Engineer: What is the target?

Analyst: An archaeal protein containing the ligand-binding domain of an AsnC/Lrp transcription regulator. The site combines a helix, strand residues and two loops.

Engineer: The target sequence is MVIGVTMVNVAPGKEKDVYLAVKGKKGVREVYHVFGEFDFVVIIETSSLSELNKLVDEIRGIEGVTKTQTVIGAEI

The starting antibody Fv is VH: EVQLVESGGGLVKPGGSLKLSCAASGFTFSNYHMSWVRQTPEKRLEWVAMIVPDGSTTYYPDSVKGRFTISRDNAKNTLYLQMSSLRSEDTAMYYCARVDGRKGFAYWGQGTLVTVSS VL: DIQMTQSPASQSASLGESVTITCLASQTIHYYLAWYQQKPGKSPQLLIYAASRLADGVPSRFSGSGSGTKFSFKISSLQAEDFVSYYCQQSWDRHWTFGGGTKLEIK

Backbone model:
């Protein structure tokens, strides 16, 4: 199992739509609302690094996502 | 210094049209979502339009959709609001505002008054 | 659309007192709430964003709290310039909505 933490920024007016789209994706464990540089912190768990990278790319492609930054756990 | 200066307000009859302008300076205009917010004589604040930085997407509440059009000219650092089919309930002070992400409306102009009356 | 119910509509207080204003959201807006001050004849000015974060240059006597559907705005040790109007606004849903406002008047 691979753990990732993806920080997400969202365009004004897209907060709810992006939140719901991210929350519904397979491999997303939690979505936290934060304040600071980013809007959301997304906890990701997948079976492989390849699947984690695919999920991060899907999140980046959501309409309204303006920035992502991912930290990958070395092991579970 | 961020400045937003509205113009083009005035008296108009019901069913009429009016175009507002907002001159922006002191920041890179093309980087920001921009918005129009109005304040009624009863002092209620209402968001009425938003436009994305490149102008490709616009948003409106149901109360003005189909009657108001927000646009921008990034070469001139100017935001516009074209209003048509005006009603008495559109009487308000119209503010230009810069959208600063989750900070909301961090910078507002001084407003321009629109009065819709027979 | 998300309805913002702001109370009270008006409030009287004396210099040096504290006041609390509330906003209720018709559905969760998490922490996506701002507070604005409006002086007579002026445009609104941002005081608080993200429910509790002070905007730059805002005095520490202003504070905000809450999340989800219930939010509070407090002014401690009221100054003469604070007797003006205040508005909340949600930024969670793209159809941004404001509370009805609170006018603060000196006793």
């Amino acid at each position: 199992m691979v753990i990732g933490v993806t920080m997400v920024n969202v365009a004004p007016g897209k907060e709810k739509d992006v939140y719901l789209a991210v929350k519904g994706k397979k491999g997303v464990r939690e979505v936290y609302h934060v304040f600071g540089e980013f809007d959301f912190v997304v906890i990701i768990e997948t079976s492989s690094l390849s699947e984690l990278n695919k999920l991060v790319d899907e999140i980046r492609g959501i309409e309204g996502v303006t920035k992502t930054q991912t930290v990958i756990g070395a092991e579970i | 210094e961020v400045q937003l200066v509205e113009s083009g307000g005035g008296l108009v009859k019901p069913g009429g049209s009016l175009k507002l302008s907002c001159a922006a300076s002191g920041f890179t205009f093309s980087n920001y979502h921009m918005s129009w917010v109005r304040q009624t004589p009863e002092k209620r604040l209402e968001w009425v339009a938003m436009i994305v930085p490149d102008g490709s997407t616009t948003y409106y509440p149901d109360s003005v959709k189909g009657r108001f059009t927000i646009s921008r000219d990034n070469a001139k650092n100017t935001l516009y609001l074209q209003m048509s089919s005006l009603r008495s309930e559109d009487t308000a002070m119209y503010y230009c505002a810069r959208v600063d992400g989750r900070k909301g409306f961090a910078y507002w102009g001084q407003g321009t008054l629109v009065t819709v009356s027979s | 659309d998300i309805q913002m119910t702001q109370s009270p509509a008006s409030q009287s207080a004396s210099l040096g007192e504290s006041v609390t204003i509330t906003c209720l959201a018709s559905q969760t807006i998490h922490y996506y709430l701002a507070w604005y001050q409006q002086k007579p004849g002026k445009s609104p000015q941002l005081l608080i964003y993200a429910a509790s974060r002070l905007a730059d240059g805002v005095p520490s006597r202003f504070s905000g709290s809450g999340s989800g559907t219930k939010f509070s705005f407090k002014i401690s040790s009221l100054q003469a310039e604070d007797f003006v109007s205040y508005y909340c606004q949600q930024s969670w849903d793209r159809h941004w909505t404001f509370g009805g406002g609170t006018k603060l008047e000196i006793k």

Analyst: Numbering is sequential along each chain, and I mark binder residues heavy or light. The site covers target P12 to D17, Y19, H33 to G36 and F38 to F40. All structures and binding outcomes here are computed, not measured.

Engineer: The first round is heavy H33F + light W92Y. The histidine rests on target P12; the tryptophan lies against target E15, K16, Y19, H33 and F40 and makes a backbone hydrogen bond with K16. Keep or toss?

Analyst: Toss; predicted binding worsens sharply, and no reliable pose emerges. Tyrosine may cover that broad patch poorly, but either mutation could be responsible.

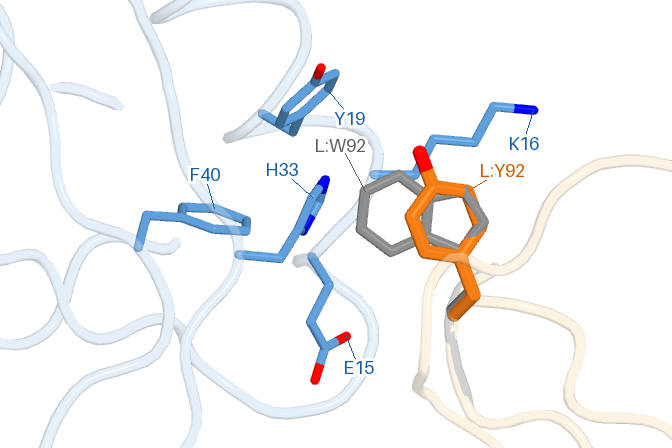
Light W92Y by target E15, K16, Y19, H33 and F40, with the old side chain gray, the new one orange and target residues blue. Here and below, any dashes link polar atoms that lie close in one sampled model; the text counts only contacts that most of the models share.

Engineer: Next is heavy V99F + light S91R. The valine contacts target P12, and the serine grazes target E15. Does this retain, exceed or fall short of the starting binding?

Analyst: It exceeds it in the prediction, becoming the current lead. Heavy F99 stays on P12 and light R91 only grazes E15, while light W92 loses its backbone bond and light W96 leaves target G13. A ring may suit the proline, but the contacts don't explain the gain.

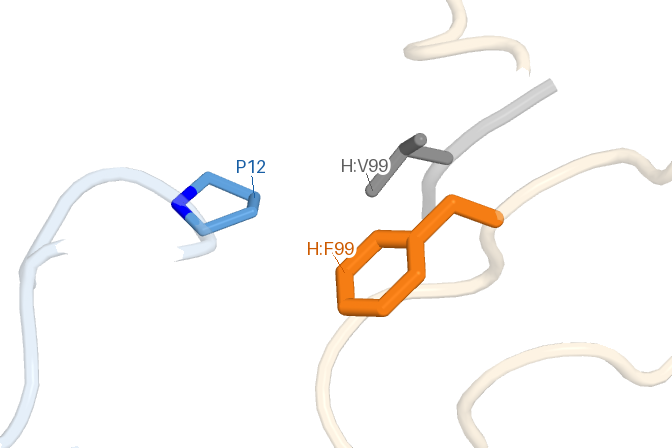
Heavy V99F beside target P12.

Engineer: Heavy R102 now hydrogen-bonds to the backbone of target V34 and D39, contacts F35 and D39, and forms a salt bridge with D39. How would heavy R102Q fare?

Analyst: Likely better, by the prediction, so it carries forward. Glutamine bonds to the backbone of target V34, G36 and F38, bonds to D39 and stays against F35. Its amide both donates and accepts hydrogen bonds, which may suit this loop better than a charge.

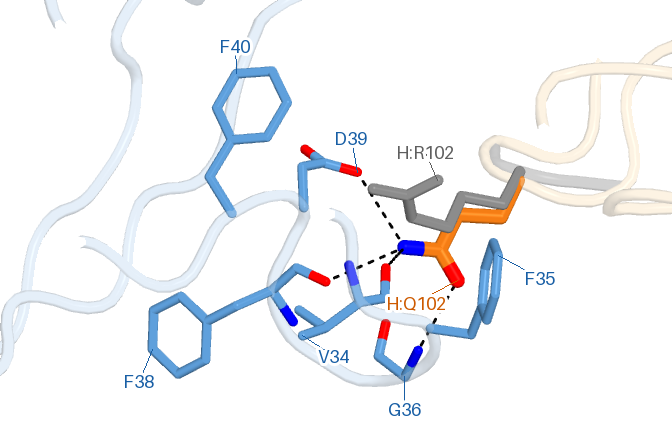
Heavy R102Q among target V34, F35, G36, F38 and D39.

Engineer: Is the current lead improved by heavy Q102T + light W92L? The glutamine makes those loop bonds, and the tryptophan still covers its patch.

Analyst: It appears not; modelled binding is far worse, with no trustworthy placement. Threonine probably lacks the reach and leucine the flat surface, though their effects can't be separated.

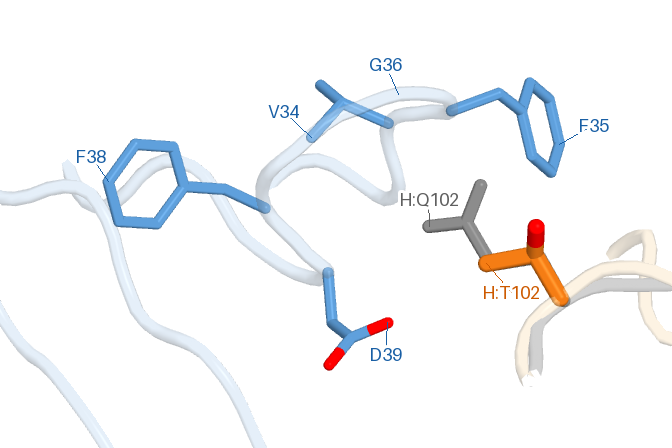
Heavy Q102T near target V34, F35, G36, F38 and D39.

Engineer: Light H30 sits against target Y19 and H33 and hydrogen-bonds to the latter. Light H30D: keep or toss?

Analyst: Toss; expected binding drops steeply, and the pose is uncertain. Aspartate removes a ring and adds negative charge, probably a poor match for two aromatic neighbors.

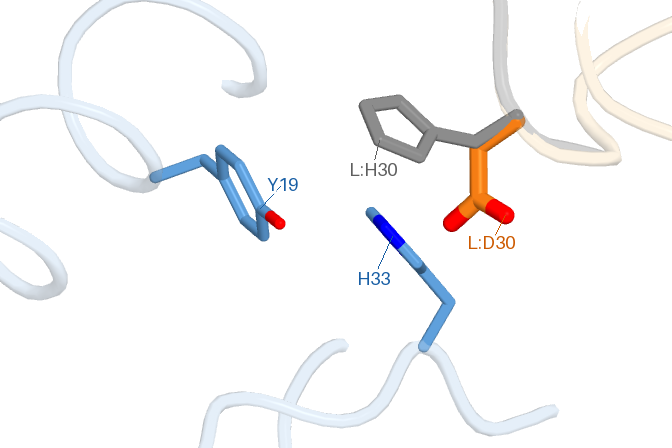
Light H30D by target Y19 and H33.

Engineer: Heavy H33F + light W92Y returns, now on the current lead. The histidine still meets target P12, and the tryptophan target E15, K16, Y19, H33 and F40. Where does binding land?

Analyst: Far short of the current lead in the prediction, again without a dependable pose. The mutations adopted since don't rescue this pair.

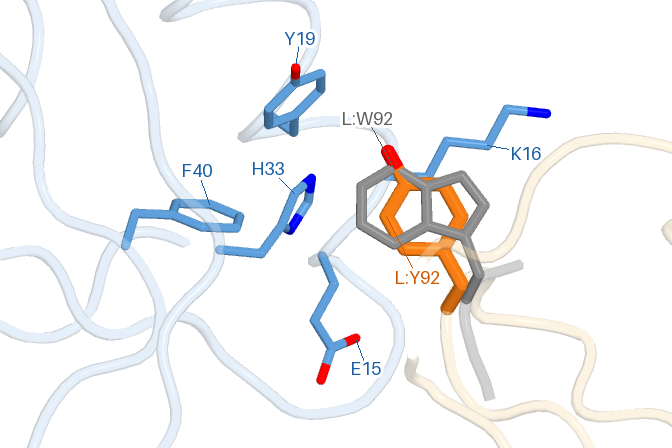
Light W92Y against target E15, K16, Y19, H33 and F40.

Engineer: Were the binder to carry light W92Q alone, changing only the residue on that patch, how would it fare?

Analyst: Likely much worse; the computed complex has no settled arrangement. This isolates the position and suggests that a small polar amide can't replace the broad indole ring.

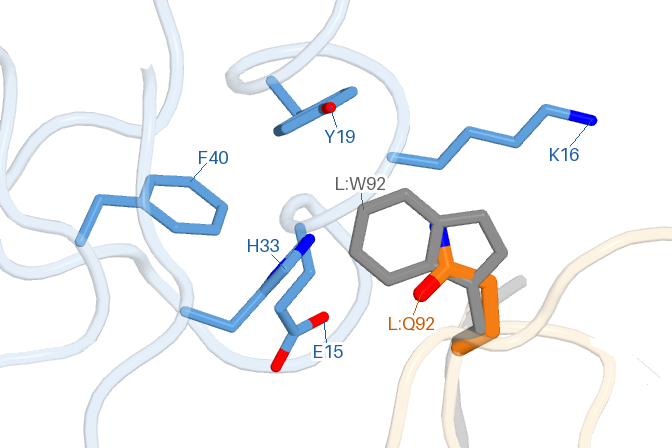
Light W92Q facing target E15, K16, Y19, H33 and F40.

Engineer: Light Y31 contacts target F35, while light Y32 touches and hydrogen-bonds to target H33. Does light Y31F + Y32P improve the binder?

Analyst: It appears not; predicted binding falls a long way. Both positions still touch their partners, but the hydrogen bond goes. Light R91 loses a salt bridge to target E15 that the current lead has, and light D93 nears the like-charged target D17. Proline may distort the loop, though neither mutation is isolated.

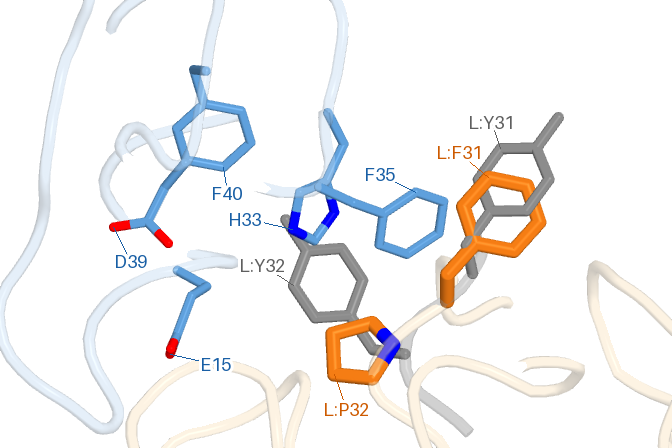
Light Y31F + Y32P near target E15, H33 and F35.

Engineer: Light W92E puts an acid where tryptophan meets target E15, K16, Y19, H33 and F40. Keep or toss?

Analyst: Toss; modelled binding is much poorer, with no credible pose. Any attraction to K16 presumably can't offset the lost ring surface, and E15 may repel the acid.

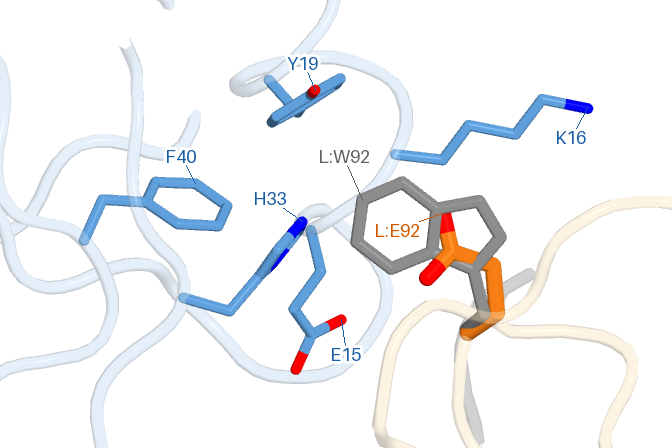
Light W92E beside target E15, K16, Y19, H33 and F40.

Engineer: Heavy F99 rests on target P12 and light R53 on target F35. Does heavy F99Y + light R53K match, exceed or trail the current lead?

Analyst: It is predicted to exceed it, and takes its place. Both residues keep their partners, and heavy Q102 gains contact with target G36. The fit may be subtly closer, but neither mutation can claim the credit.

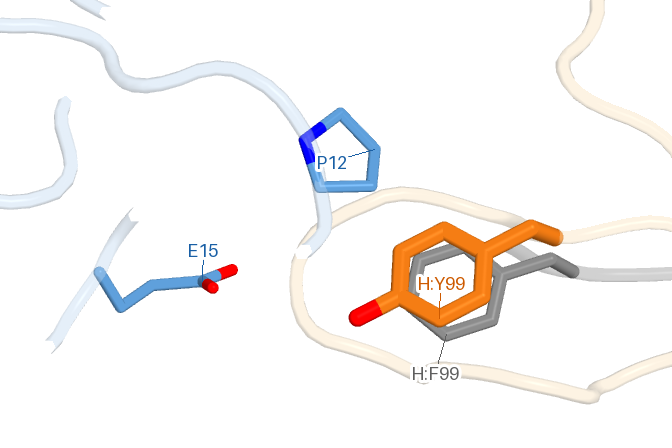
Heavy F99Y near target P12 and E15.

Engineer: How would light H30T + R91F fare? The histidine engages target Y19 and H33, and the arginine pairs with target E15.

Analyst: Likely far worse, with the modelled placement in doubt. Losing either the ring contacts or the salt bridge could account for it.

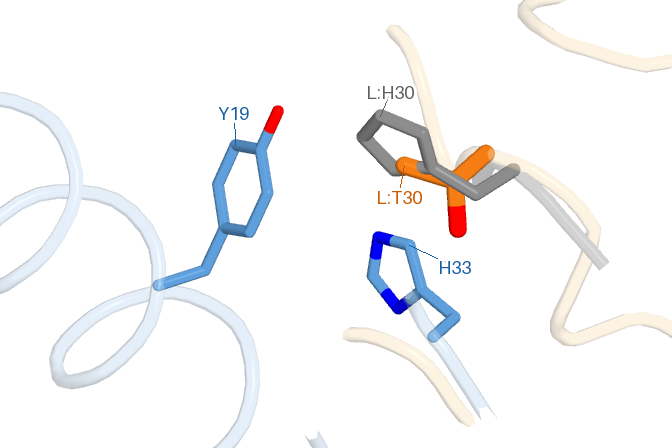
Light H30T next to target Y19 and H33.

Engineer: Light Q27 hydrogen-bonds to target K16, and light W92 covers its patch with its backbone bond to K16 restored. Is light Q27Y + W92R an improvement?

Analyst: It appears not; expected binding is far weaker, and no pose is convincing. Losing tryptophan is a plausible cause given earlier rounds, leaving light Q27Y's own effect unknown.

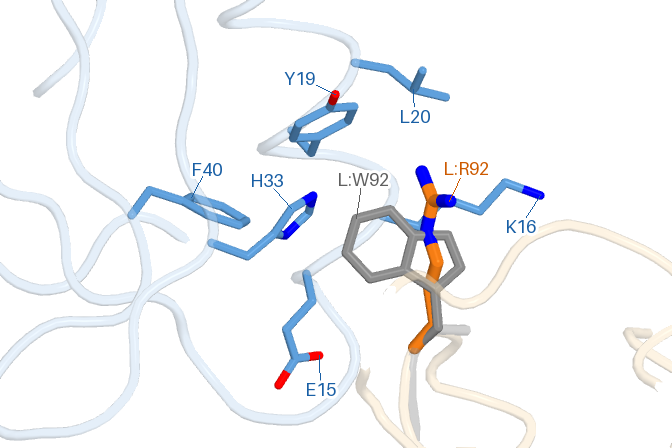
Light W92R by target E15, K16, Y19, H33 and F40.

Engineer: Light R94 touches target G13 and forms a salt bridge with D17, but sits near the positive K14. Light R94T: keep or toss?

Analyst: Toss; predicted binding worsens greatly. Threonine hydrogen-bonds to the backbone of target G13 and avoids the like charge, but the salt bridge and packing it gives up apparently matter more.

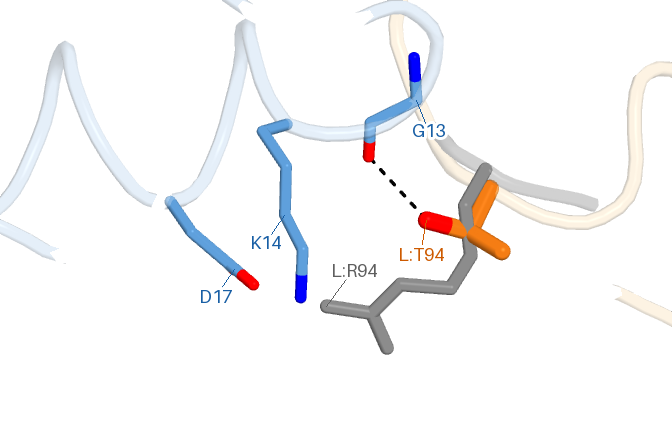
Light R94T among target G13, K14 and D17.

Engineer: Light R91 pairs with target E15, and light D93 leans on target K16. How does light R91K + D93S compare with the current lead?

Analyst: It falls well short in the prediction. Serine keeps the K16 contact, but lysine hardly reaches E15. Heavy Q102 also loses its packing on target G36 and its bonds to F38 and D39. Charge alone may not suffice at light 91, though the serine could contribute.

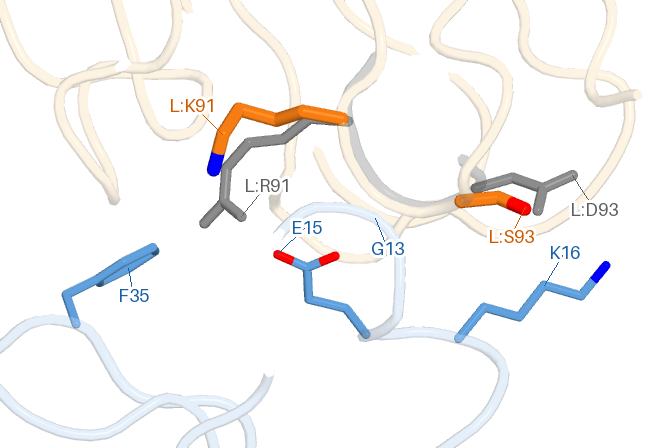
Light R91K + D93S near target G13, E15, K16 and F35.

Engineer: Heavy M50 only brushes target P12. How would heavy M50F do?

Analyst: Likely better; on that prediction it becomes the current lead. Phenylalanine settles against P12, plausibly because aromatic faces suit proline rings. Light Y32 trades target E15 for F35, and light R94 gains a bond to target G13's backbone. Light W92 loses its backbone bond, and light W96 leaves P12.

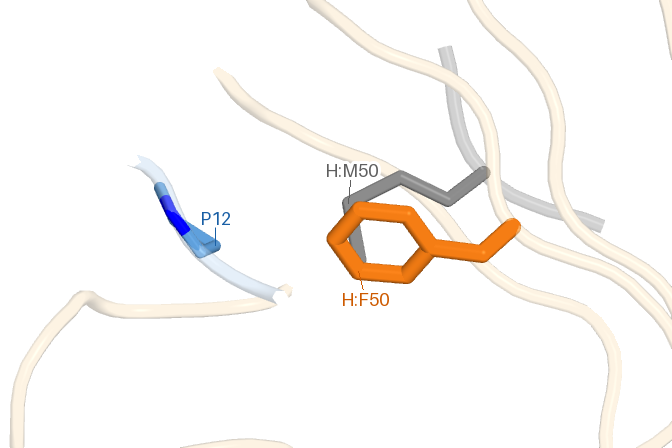
Heavy M50F beside target P12.

Engineer: Light Y32 bonds to target H33 and lies against it and F35, while light R91 pairs with target E15. Does light Y32F + R91K help?

Analyst: It appears not; computed binding is far worse, without a reliable pose. Both swaps are conservative, yet the missing hydroxyl or the shorter cation may break a polar contact.

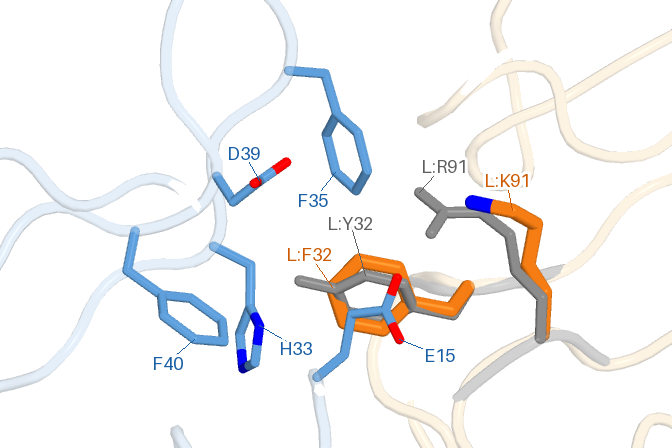
Light Y32F + R91K near target E15, H33 and F35.

Engineer: Light Y31 rests on target F35. Light Y31P: keep or toss?

Analyst: Toss; predicted binding declines heavily, and the placement is unresolved. Proline removes an aromatic contact and constrains the backbone, possibly displacing its neighbors light H30 and Y32.

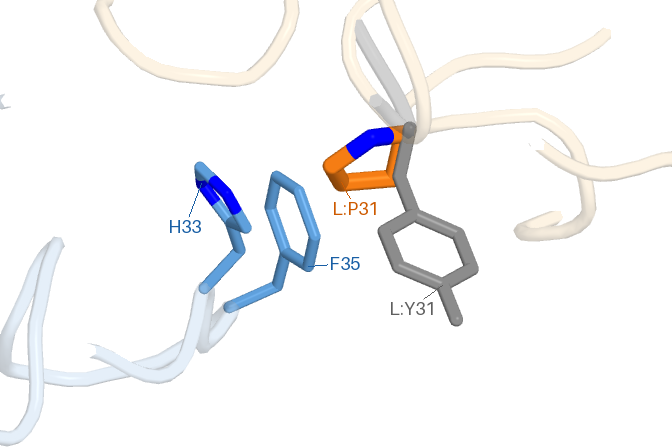
Light Y31P by target H33 and F35.

Engineer: Light R91M replaces the arginine paired with target E15. Is binding retained, raised or lowered?

Analyst: Greatly lowered in the prediction, with no secure pose. Methionine is long but can't form a salt bridge. Together with the lysine and phenylalanine variants, this suggests a preference for arginine's reach and charged tip.

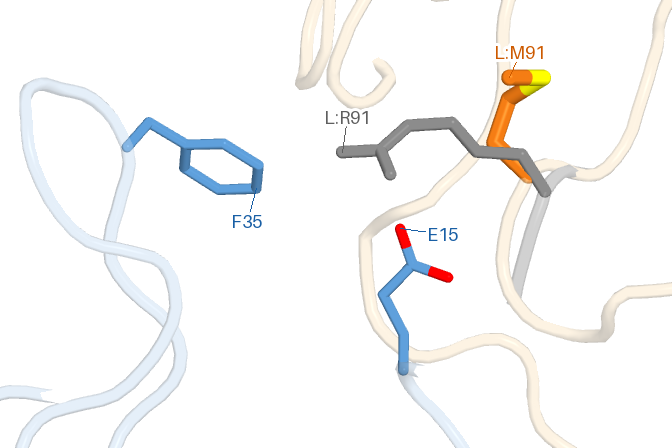
Light R91M near target E15 and F35.

Engineer: Which design is best overall?

Analyst: The one with heavy M50F + V99Y + R102Q and light R53K + S91R. It is predicted to bind far better than the start, with a confidently modelled interface. Its sequences are VH: EVQLVESGGGLVKPGGSLKLSCAASGFTFSNYHMSWVRQTPEKRLEWVAFIVPDGSTTYYPDSVKGRFTISRDNAKNTLYLQMSSLRSEDTAMYYCARYDGQKGFAYWGQGTLVTVSS VL: DIQMTQSPASQSASLGESVTITCLASQTIHYYLAWYQQKPGKSPQLLIYAASKLADGVPSRFSGSGSGTKFSFKISSLQAEDFVSYYCQQRWDRHWTFGGGTKLEIK

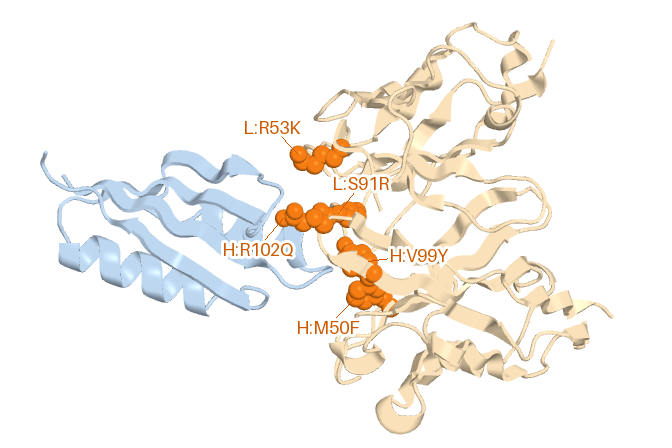
The whole final complex, with the target pale blue, the binder pale orange and side chains that differ from the start as orange spheres.

Engineer: What does this target want from a binder?

Analyst: The predictions favor rings around target P12, supplied by heavy H33, F50 and Y99, and a neutral amide at heavy 102 to bond with the loop from target V34 to D39. They favor tryptophan at light 92 across target E15, K16, Y19, H33 and F40. Light H30 and Y32 offer target H33 both rings and hydrogen bonds, while light Y31 and K53 meet target F35. Arginines at light 91 and 94 pair with target E15 and D17.

The predictions argue against replacing light W92, shrinking light H30, putting proline at light 31 or 32, or giving up either arginine. Several of these preferences come only from paired mutations, so they are less certain than those a single mutation isolates.